The only tryptophan in the target, an SH2 domain-containing protein from Clupeocephala, lay in a loop at the binding site, next to a tyrosine. Every complex described here was modelled, and every binding outcome was predicted from those models rather than measured.

Target sequence: LSLSFYHFLSLSLSLWYHGALSRSDAESLLTLCKESSYLVRISESSHSEYSLSLRCSCQGFMHMKFSQLKDGKYVLGQNSQPFGTIPEVIHYYTRHKLPIRGAEHLSLLFPVLVQTL

Starting minibinder, 85 residues: SEVERLYREIRRLMRRIRRLKRRAKRHDDVLAMTIHIFLMTVYLLYKIGREENASADELRQLIRLTRARLRRFEARVRRAEAAAQ

Folding the sequences together gives this model.
Amino acid sequence: LSLSFYHFLSLSLSLWYHGALSRSDAESLLTLCKESSYLVRISESSHSEYSLSLRCSCQGFMHMKFSQLKDGKYVLGQNSQPFGTIPEVIHYYTRHKLPIRGAEHLSLLFPVLVQTL
Amino acid sequence: SEVERLYREIRRLMRRIRRLKRRAKRHDDVLAMTIHIFLMTVYLLYKIGREENASADELRQLIRLTRARLRRFEARVRRAEAAAQ
Repeated sequence: LSLSFYHFLSLSLSLWYHGALSRSDAESLLTLCKESSYLVRISESSHSEYSLSLRCSCQGFMHMKFSQLKDGKYVLGQNSQPFGTIPEVIHYYTRHKLPIRGAEHLSLLFPVLVQTL
Repeated sequence: SEVERLYREIRRLMRRIRRLKRRAKRHDDVLAMTIHIFLMTVYLLYKIGREENASADELRQLIRLTRARLRRFEARVRRAEAAAQ
């Protein structure tokens, strides 16, 4: 494993997951962050589903739902391949461009970590 | 070997996390979803570790961090259970 991946492990044993954080609060956090910064939260449209929030540009954000297939696999938005878990989706799109119109030039580079005191 | 022992310990921890998630689900769905993300993260790191031949030091670190987070989640679940009485 690379040293940077190990540091990601140490800092982010699910700390990129913000729970019940609202879409509006996610945007407030991402306003302070650079392009390709992201977090995962509970979807407001379905409290049993997860959403990805992404900083797209100096003034833009995107919000995408993780859809769960009948076999339990996850798809990001409508266009991704299926993955076994949400961390797998994130790991894949750290290294590949997103399959989302308007964000095809971006990857998931900078997790916004939950502050723990 | 030491590496295989460490992988067995990670599997044991994942079973404990799974049981804790089921306990949480009875009282606090948001907490259960949080524990589920934690479980999925540990599983991914286990899988990558096997595929890329993680060192014993890396596996010990994963175990240490997983145990620390598991203890915090256990306390939160116990509080949720106590509040339901």

The binder's second helix supplied most of the starting interface, running from target Ile42 and Tyr50, past Trp16 and Tyr17, to Pro87, Glu88 and His91. Its third helix lay against the target's N-terminal segment. Each mutant was made from, and compared with, the working design, meaning the best binder so far.

## Mutant 1: Phe38Leu

Phe38Leu replaced a helix 2 ring that only grazed target Leu13 and Ser14. The swap was predicted to leave an equally good binder, and the starting design was kept. Leucine made no lasting target contact, while neighbouring contacts were both gained and lost. The ring probably contributed little.

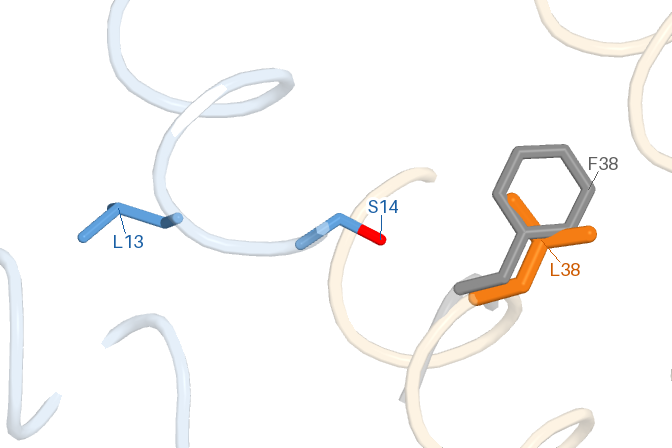
Phe38Leu beside target Leu13 and Ser14, with the old side chain in gray, the new one in orange and target residues in blue. Dashes in these pictures mark polar contacts in a single prediction; some don't hold up in repeat predictions, and the text doesn't count them.

## Mutant 2: Val42Tyr

Val42Tyr enlarged a helix 2 residue that brushed target Leu13. The computed call was worse, and valine stayed. Tyrosine found no stable partner on the target, and binder Glu52 lost target Leu1. These small changes did not clearly explain the decline.

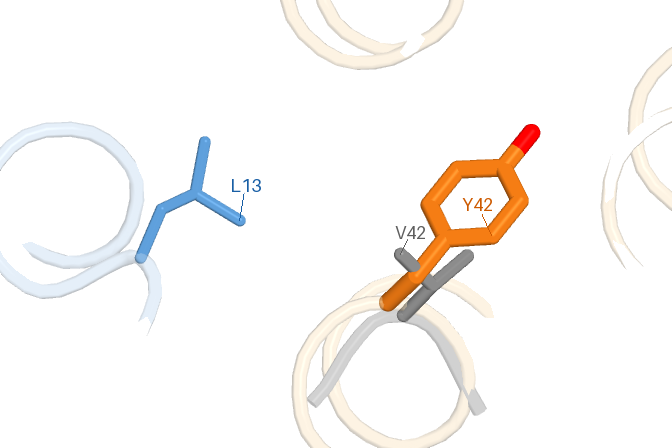
Val42Tyr near target Leu13.

## Mutant 3: Ile37Phe

Ile37Phe altered the middle of helix 2, where isoleucine rested against target Trp16, Tyr17, Tyr50 and Ile86. Introduced into the binder, it improved the predicted affinity and was carried forward.

Phenylalanine kept those partners and also reached target Val40 and Pro87. Binder Met40 gained target Tyr50 and Tyr74, and binder Met33 gained target His47. The larger ring probably filled this aromatic, hydrophobic pocket more completely.

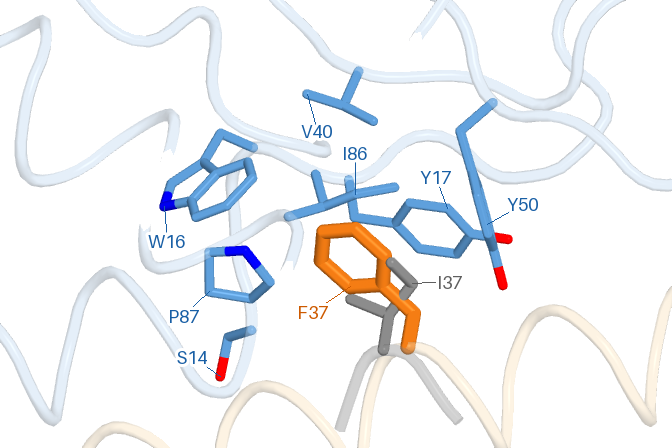
Ile37Phe among target Trp16, Tyr17, Val40, Tyr50, Ile86 and Pro87.

## Mutant 4: His36Phe

His36Phe changed a helix 2 residue in light contact with target Tyr50 and Tyr74. In the model, the mutant appeared far worse at binding and was dropped. It could not be placed reliably on the target, so the cause was uncertain. Histidine's ring can form hydrogen bonds, which phenylalanine's cannot, and that may have mattered beside the tyrosine hydroxyls.

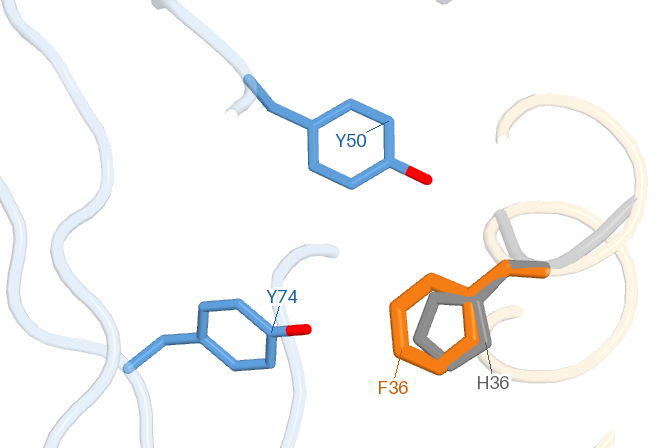
His36Phe laid onto the working design's pose, beside target Tyr50 and Tyr74.

## Mutant 5: Leu45Met

Leu45Met put a more flexible chain on helix 2, where leucine met target Phe8, Leu9, Ser12 and Leu13. Predicted binding was flat, so leucine remained. Methionine held only Leu9 and Leu13, and binder Gln61 lost target Leu9. The patch seemed to tolerate some variation in hydrophobic shape.

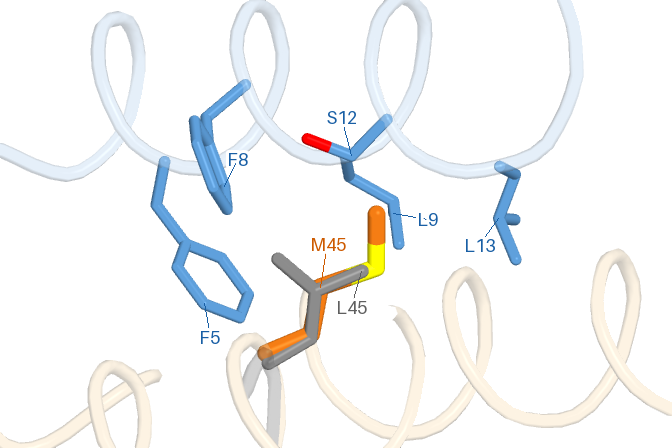
Leu45Met against target Phe5, Phe8, Leu9, Ser12 and Leu13.

## Mutant 6: Met33Asn

Met33Asn shortened a helix 2 residue that touched target Ile42, His47, Ser48, Glu49 and Tyr50, with a backbone hydrogen bond to Tyr50. The swap was predicted to leave a much weaker binder and was discarded. No dependable binding arrangement emerged. Short, polar asparagine probably could not cover the surface that methionine had spanned.

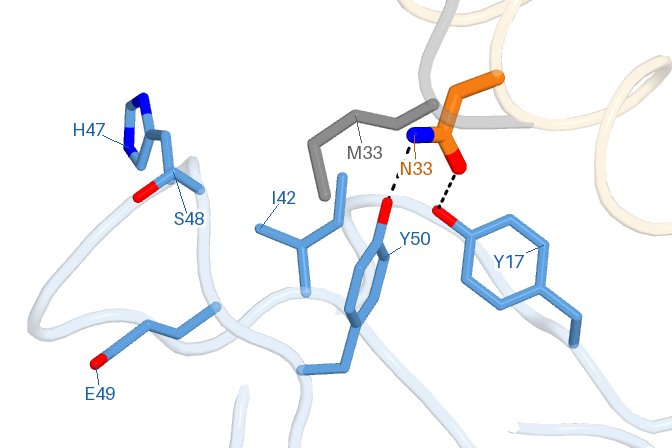
Met33Asn with target Ile42, His47, Ser48, Glu49 and Tyr50.

## Mutant 7: Phe37Val

Phe37Val put a small, branched side chain where the ring had met target Trp16, Tyr17, Val40, Tyr50, Ile86 and Pro87. The model's call was worse, and phenylalanine was retained. Valine reached only Trp16, Tyr17 and Tyr50, and binder Thr34 lost its hydrogen bond to target Tyr17. Like isoleucine, valine apparently underfilled the pocket.

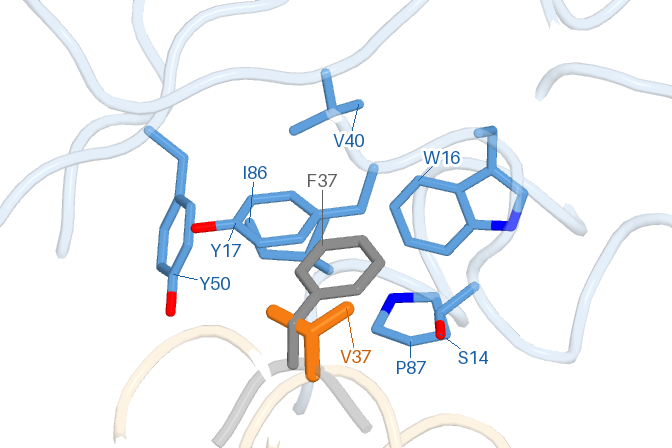
Phe37Val among target Trp16, Tyr17, Val40, Tyr50, Ile86 and Pro87.

## Mutant 8: Thr41Asp

Thr41Asp placed a charge on helix 2 where threonine lay against target Ser12 and Leu13. Once introduced, it severely compromised the predicted affinity and was set aside. The complex was too uncertain for contacts to be read. Burying a carboxylate beside leucine would strip away its water with little compensation, a plausible cause.

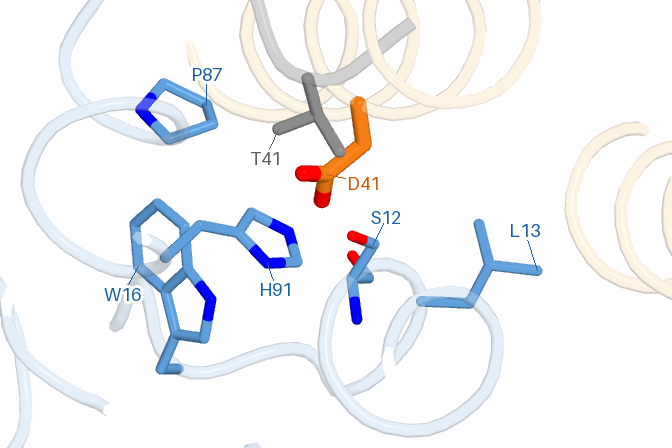
Thr41Asp near target Ser12, Leu13, Trp16, Pro87 and His91.

## Mutant 9: Leu44Phe

Leu44Phe enlarged a helix 2 residue that touched target Phe8, Pro87 and Glu88. In the model, this mutant appeared far better at binding, and it became the working design.

The binder shifted, and the ring met target Leu9, Pro87, Glu88 and His91. Binder Val30 gained target Ala20, while binder Thr41, Leu45 and Ile48 lost some contact with the target's N-terminal helix. Aromatic faces pack well against proline and histidine rings, which may have outweighed those losses.

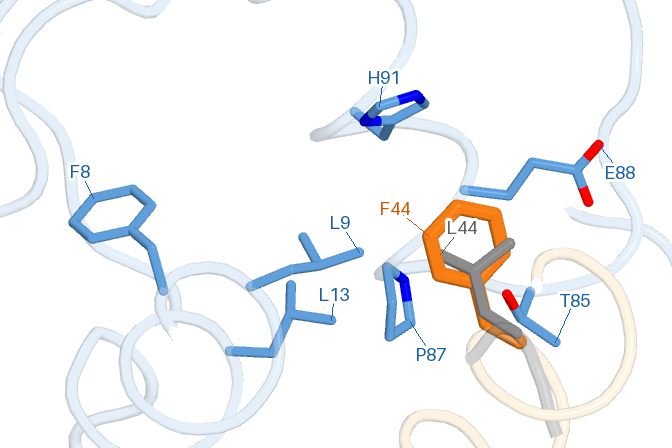
Leu44Phe beside target Phe8, Leu9, Pro87, Glu88 and His91.

## Mutant 10: Thr34Asp/Ile48Leu

Thr34Asp/Ile48Leu changed opposite ends of helix 2. Threonine had touched and hydrogen-bonded to target Tyr17, and isoleucine had rested on target Leu1. The computed call was better, and both mutations were carried forward.

Aspartate kept both interactions with Tyr17, while leucine met target Phe5 and Phe8. The binder shifted again, bringing its Phe44 and Leu45 onto target Phe8 and its Val30 off target Ala20 and Ile42. A charged hydrogen bond or better packing along the target's N-terminal helix could have helped, but the two effects were not separated.

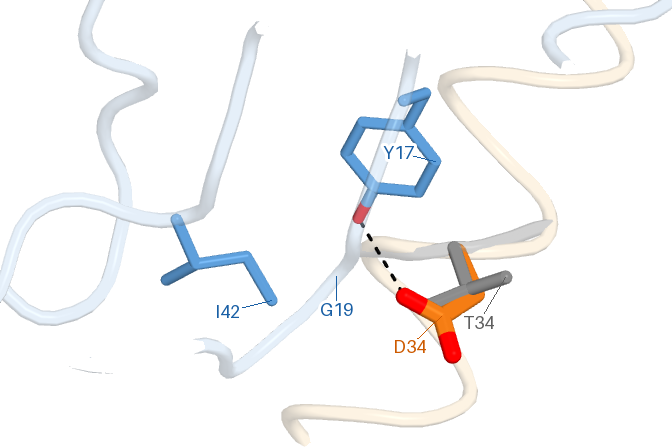
Thr34Asp with target Tyr17, Gly19 and Ile42.

## Mutant 11: Asp34Phe/Phe44His

Asp34Phe/Phe44His replaced the hydrogen-bond partner of target Tyr17 and the ring lying against target Phe8, Pro87, Glu88 and His91. Predicted binding was sharply down, and neither mutation was kept. The model gave no trustworthy placement. Losing the hydrogen bond, making position 44 more polar, or both could have been responsible.

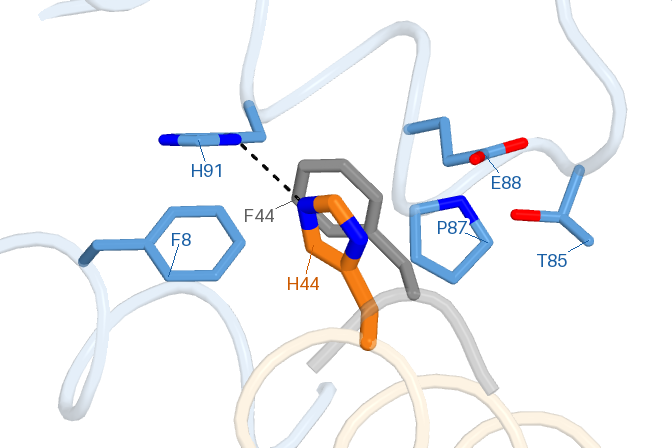
Phe44His near target Phe8, Thr85, Pro87, Glu88 and His91.

## Mutant 12: Phe37Glu/Glu51Leu

Phe37Glu/Glu51Leu altered the ring in the pocket around target Trp16 and Tyr50, along with a helix 2 glutamate that had no regular target partner. The pair was predicted to leave a far weaker binder and was dropped.

Glu37 hydrogen-bonded to target Ser14 but packed only against Tyr17, and binder Leu51 stayed unengaged. Binder His36 lost a hydrogen bond to target Tyr74, and binder Met40 lost target Tyr50 and Tyr74. Charge in the hydrophobic pocket was a likely contributor, though it was not tested alone.

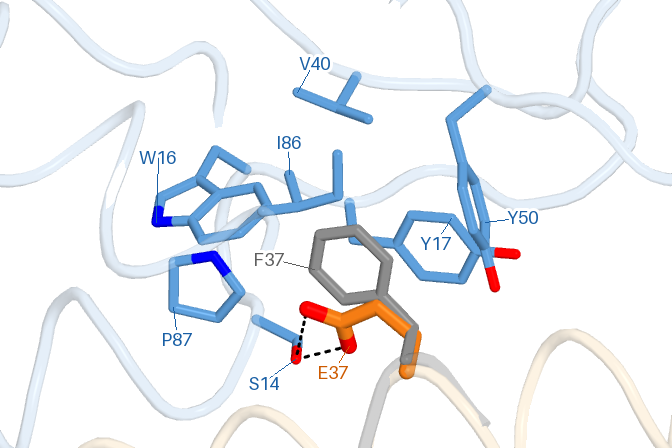
Phe37Glu with target Ser14, Trp16, Tyr17 and Tyr50.

## Mutant 13: Leu45Ile/Glu58Thr

Leu45Ile/Glu58Thr changed a helix 2 leucine touching target Phe8, Leu9 and Ser12, and a helix 3 glutamate touching target Ser2 and Phe5. With both introduced, predicted affinity was conserved, and the working design stood. Isoleucine traded Phe8 for target Leu13, and threonine kept only Phe5. Position 45 again seemed to accept a similar hydrophobic residue.

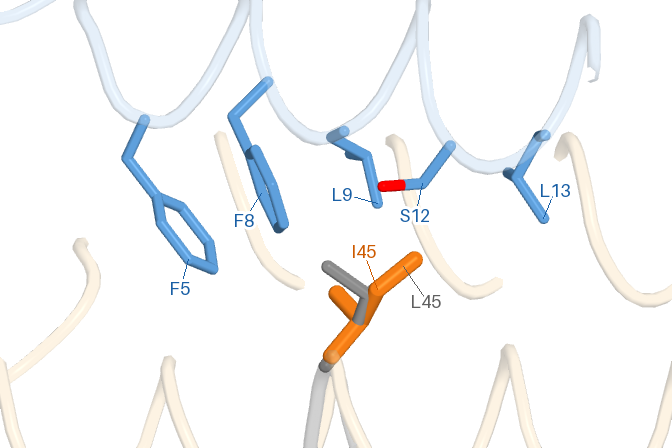
Leu45Ile against target Phe8, Leu9, Ser12 and Leu13.

## Mutant 14: Leu48Met/Asp57Thr

Leu48Met/Asp57Thr replaced the leucine on target Phe5 and Phe8 and a helix 3 aspartate with no persistent target contact. In the model, the binder appeared no better or worse, so the pair was not adopted. Methionine met target His91 instead, threonine stayed unengaged, and binder Phe44 lost target Phe8. The new packing may have offset the losses.

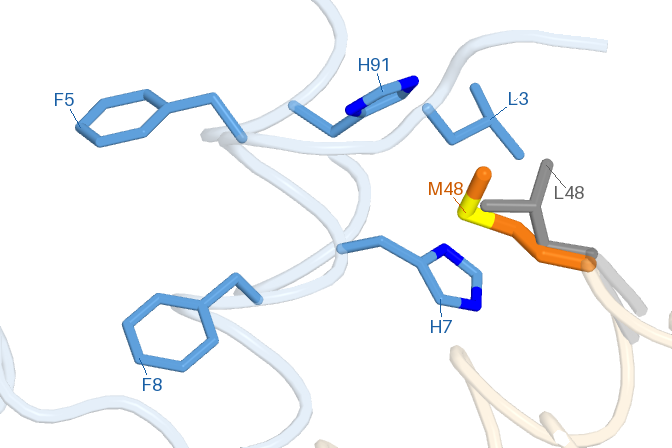
Leu48Met near target Phe5, Phe8 and His91.

## Mutant 15: Asp34Thr/Leu62Val

Asp34Thr/Leu62Val restored threonine opposite target Tyr17 and shortened a helix 3 leucine resting on target Leu9. Predicted binding was down, and the working design was unchanged.

Threonine still hydrogen-bonded to Tyr17, but valine no longer held Leu9. Binder Leu45 and Ala54 lost target Ser12 and Phe5, respectively, although binder Val30 regained target Ile42. Either the missing charge or looser packing on the target's N-terminal helix could have explained the decline.

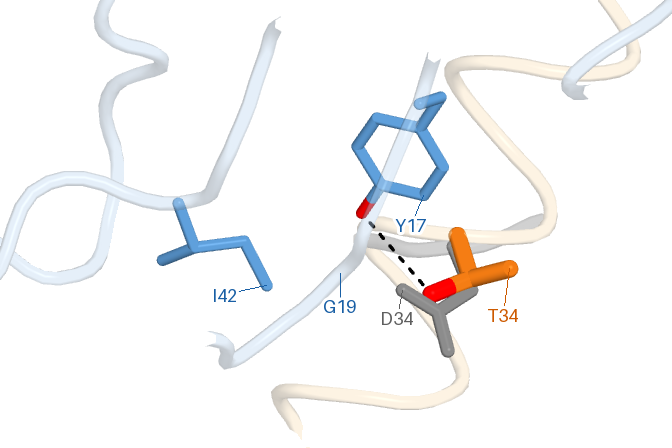
Asp34Thr with target Tyr17, Gly19 and Ile42.

## Mutant 16: Glu58Tyr

Glu58Tyr put a ring on helix 3, where glutamate had touched target Ser2 and Phe5. The swap was predicted to leave an equally good binder and was not kept. Tyrosine lay against target Phe5 and Leu9, while binder Ala54 lost Phe5. As with threonine earlier, the charge here seemed dispensable.

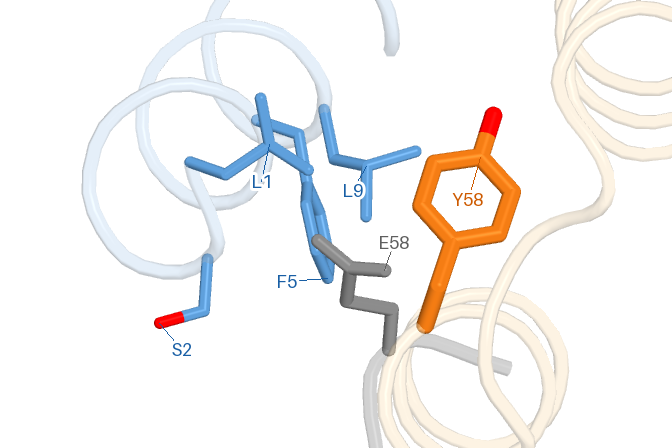
Glu58Tyr beside target Leu1, Ser2, Phe5 and Leu9.

## Mutant 17: Phe44Lys

Phe44Lys put a flexible, charged chain where the ring had met target Phe8, Pro87, Glu88 and His91. The computed call was far worse, and phenylalanine stayed. Lysine kept all those partners except Phe8 and added a hydrogen bond to His91, but formed no salt bridge with Glu88. A similar set of neighbours apparently could not make up for losing a broad nonpolar face.

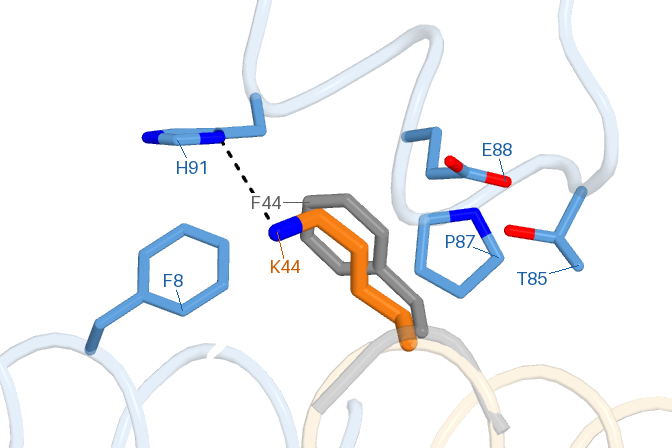
Phe44Lys among target Phe8, Thr85, Pro87, Glu88 and His91.

## The best design and what the target favored

The top-ranked design was mutant 10, carrying Thr34Asp/Ile37Phe/Leu44Phe/Ile48Leu. It was predicted to bind far better than the start, and its interface was modelled with confidence.

Final sequence: SEVERLYREIRRLMRRIRRLKRRAKRHDDVLAMDIHFFLMTVYFLYKLGREENASADELRQLIRLTRARLRRFEARVRRAEAAAQ

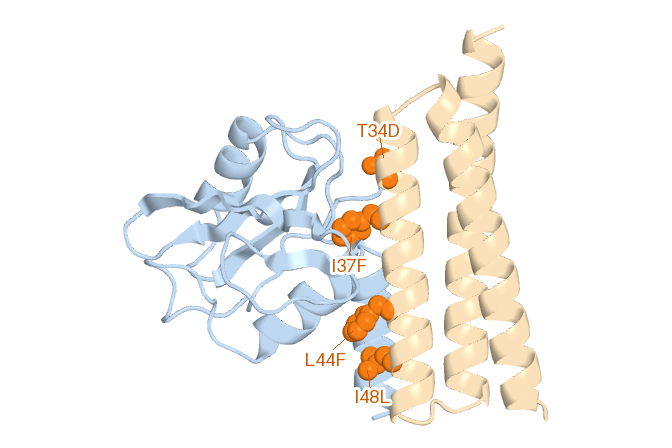
The whole final complex, with the target in pale blue, the binder in pale orange and side chains that differ from the start as orange spheres.

The predictions favored two aromatic anchors on the binder's second helix: Phe37 in the pocket around target Trp16, Tyr17 and Tyr50, and Phe44 against target Phe8, Pro87, Glu88 and His91. Around them, they preferred long, nonpolar Met33 to asparagine, neutral Thr41 to aspartate, and His36, which hydrogen-bonded to target Tyr74, to phenylalanine. Binder Asp34 and Leu48 were favored as a pair. Binder Met40 added broad packing, Lys47 a salt bridge to target Glu88, and Arg69 a hydrogen bond to the backbone of target Leu13, though none of these was varied.

Binder positions 38, 45 and 48 tolerated the other hydrophobic residues tried in place of their final ones, leaving aside the original Ile48, and position 58 accepted quite different side chains. The changes to avoid, according to the predictions, were a small or charged residue at 37, a polar or charged one at 44, a short polar one at 33, an acid at 41, a purely nonpolar ring at 36 and a bulky tyrosine at 42.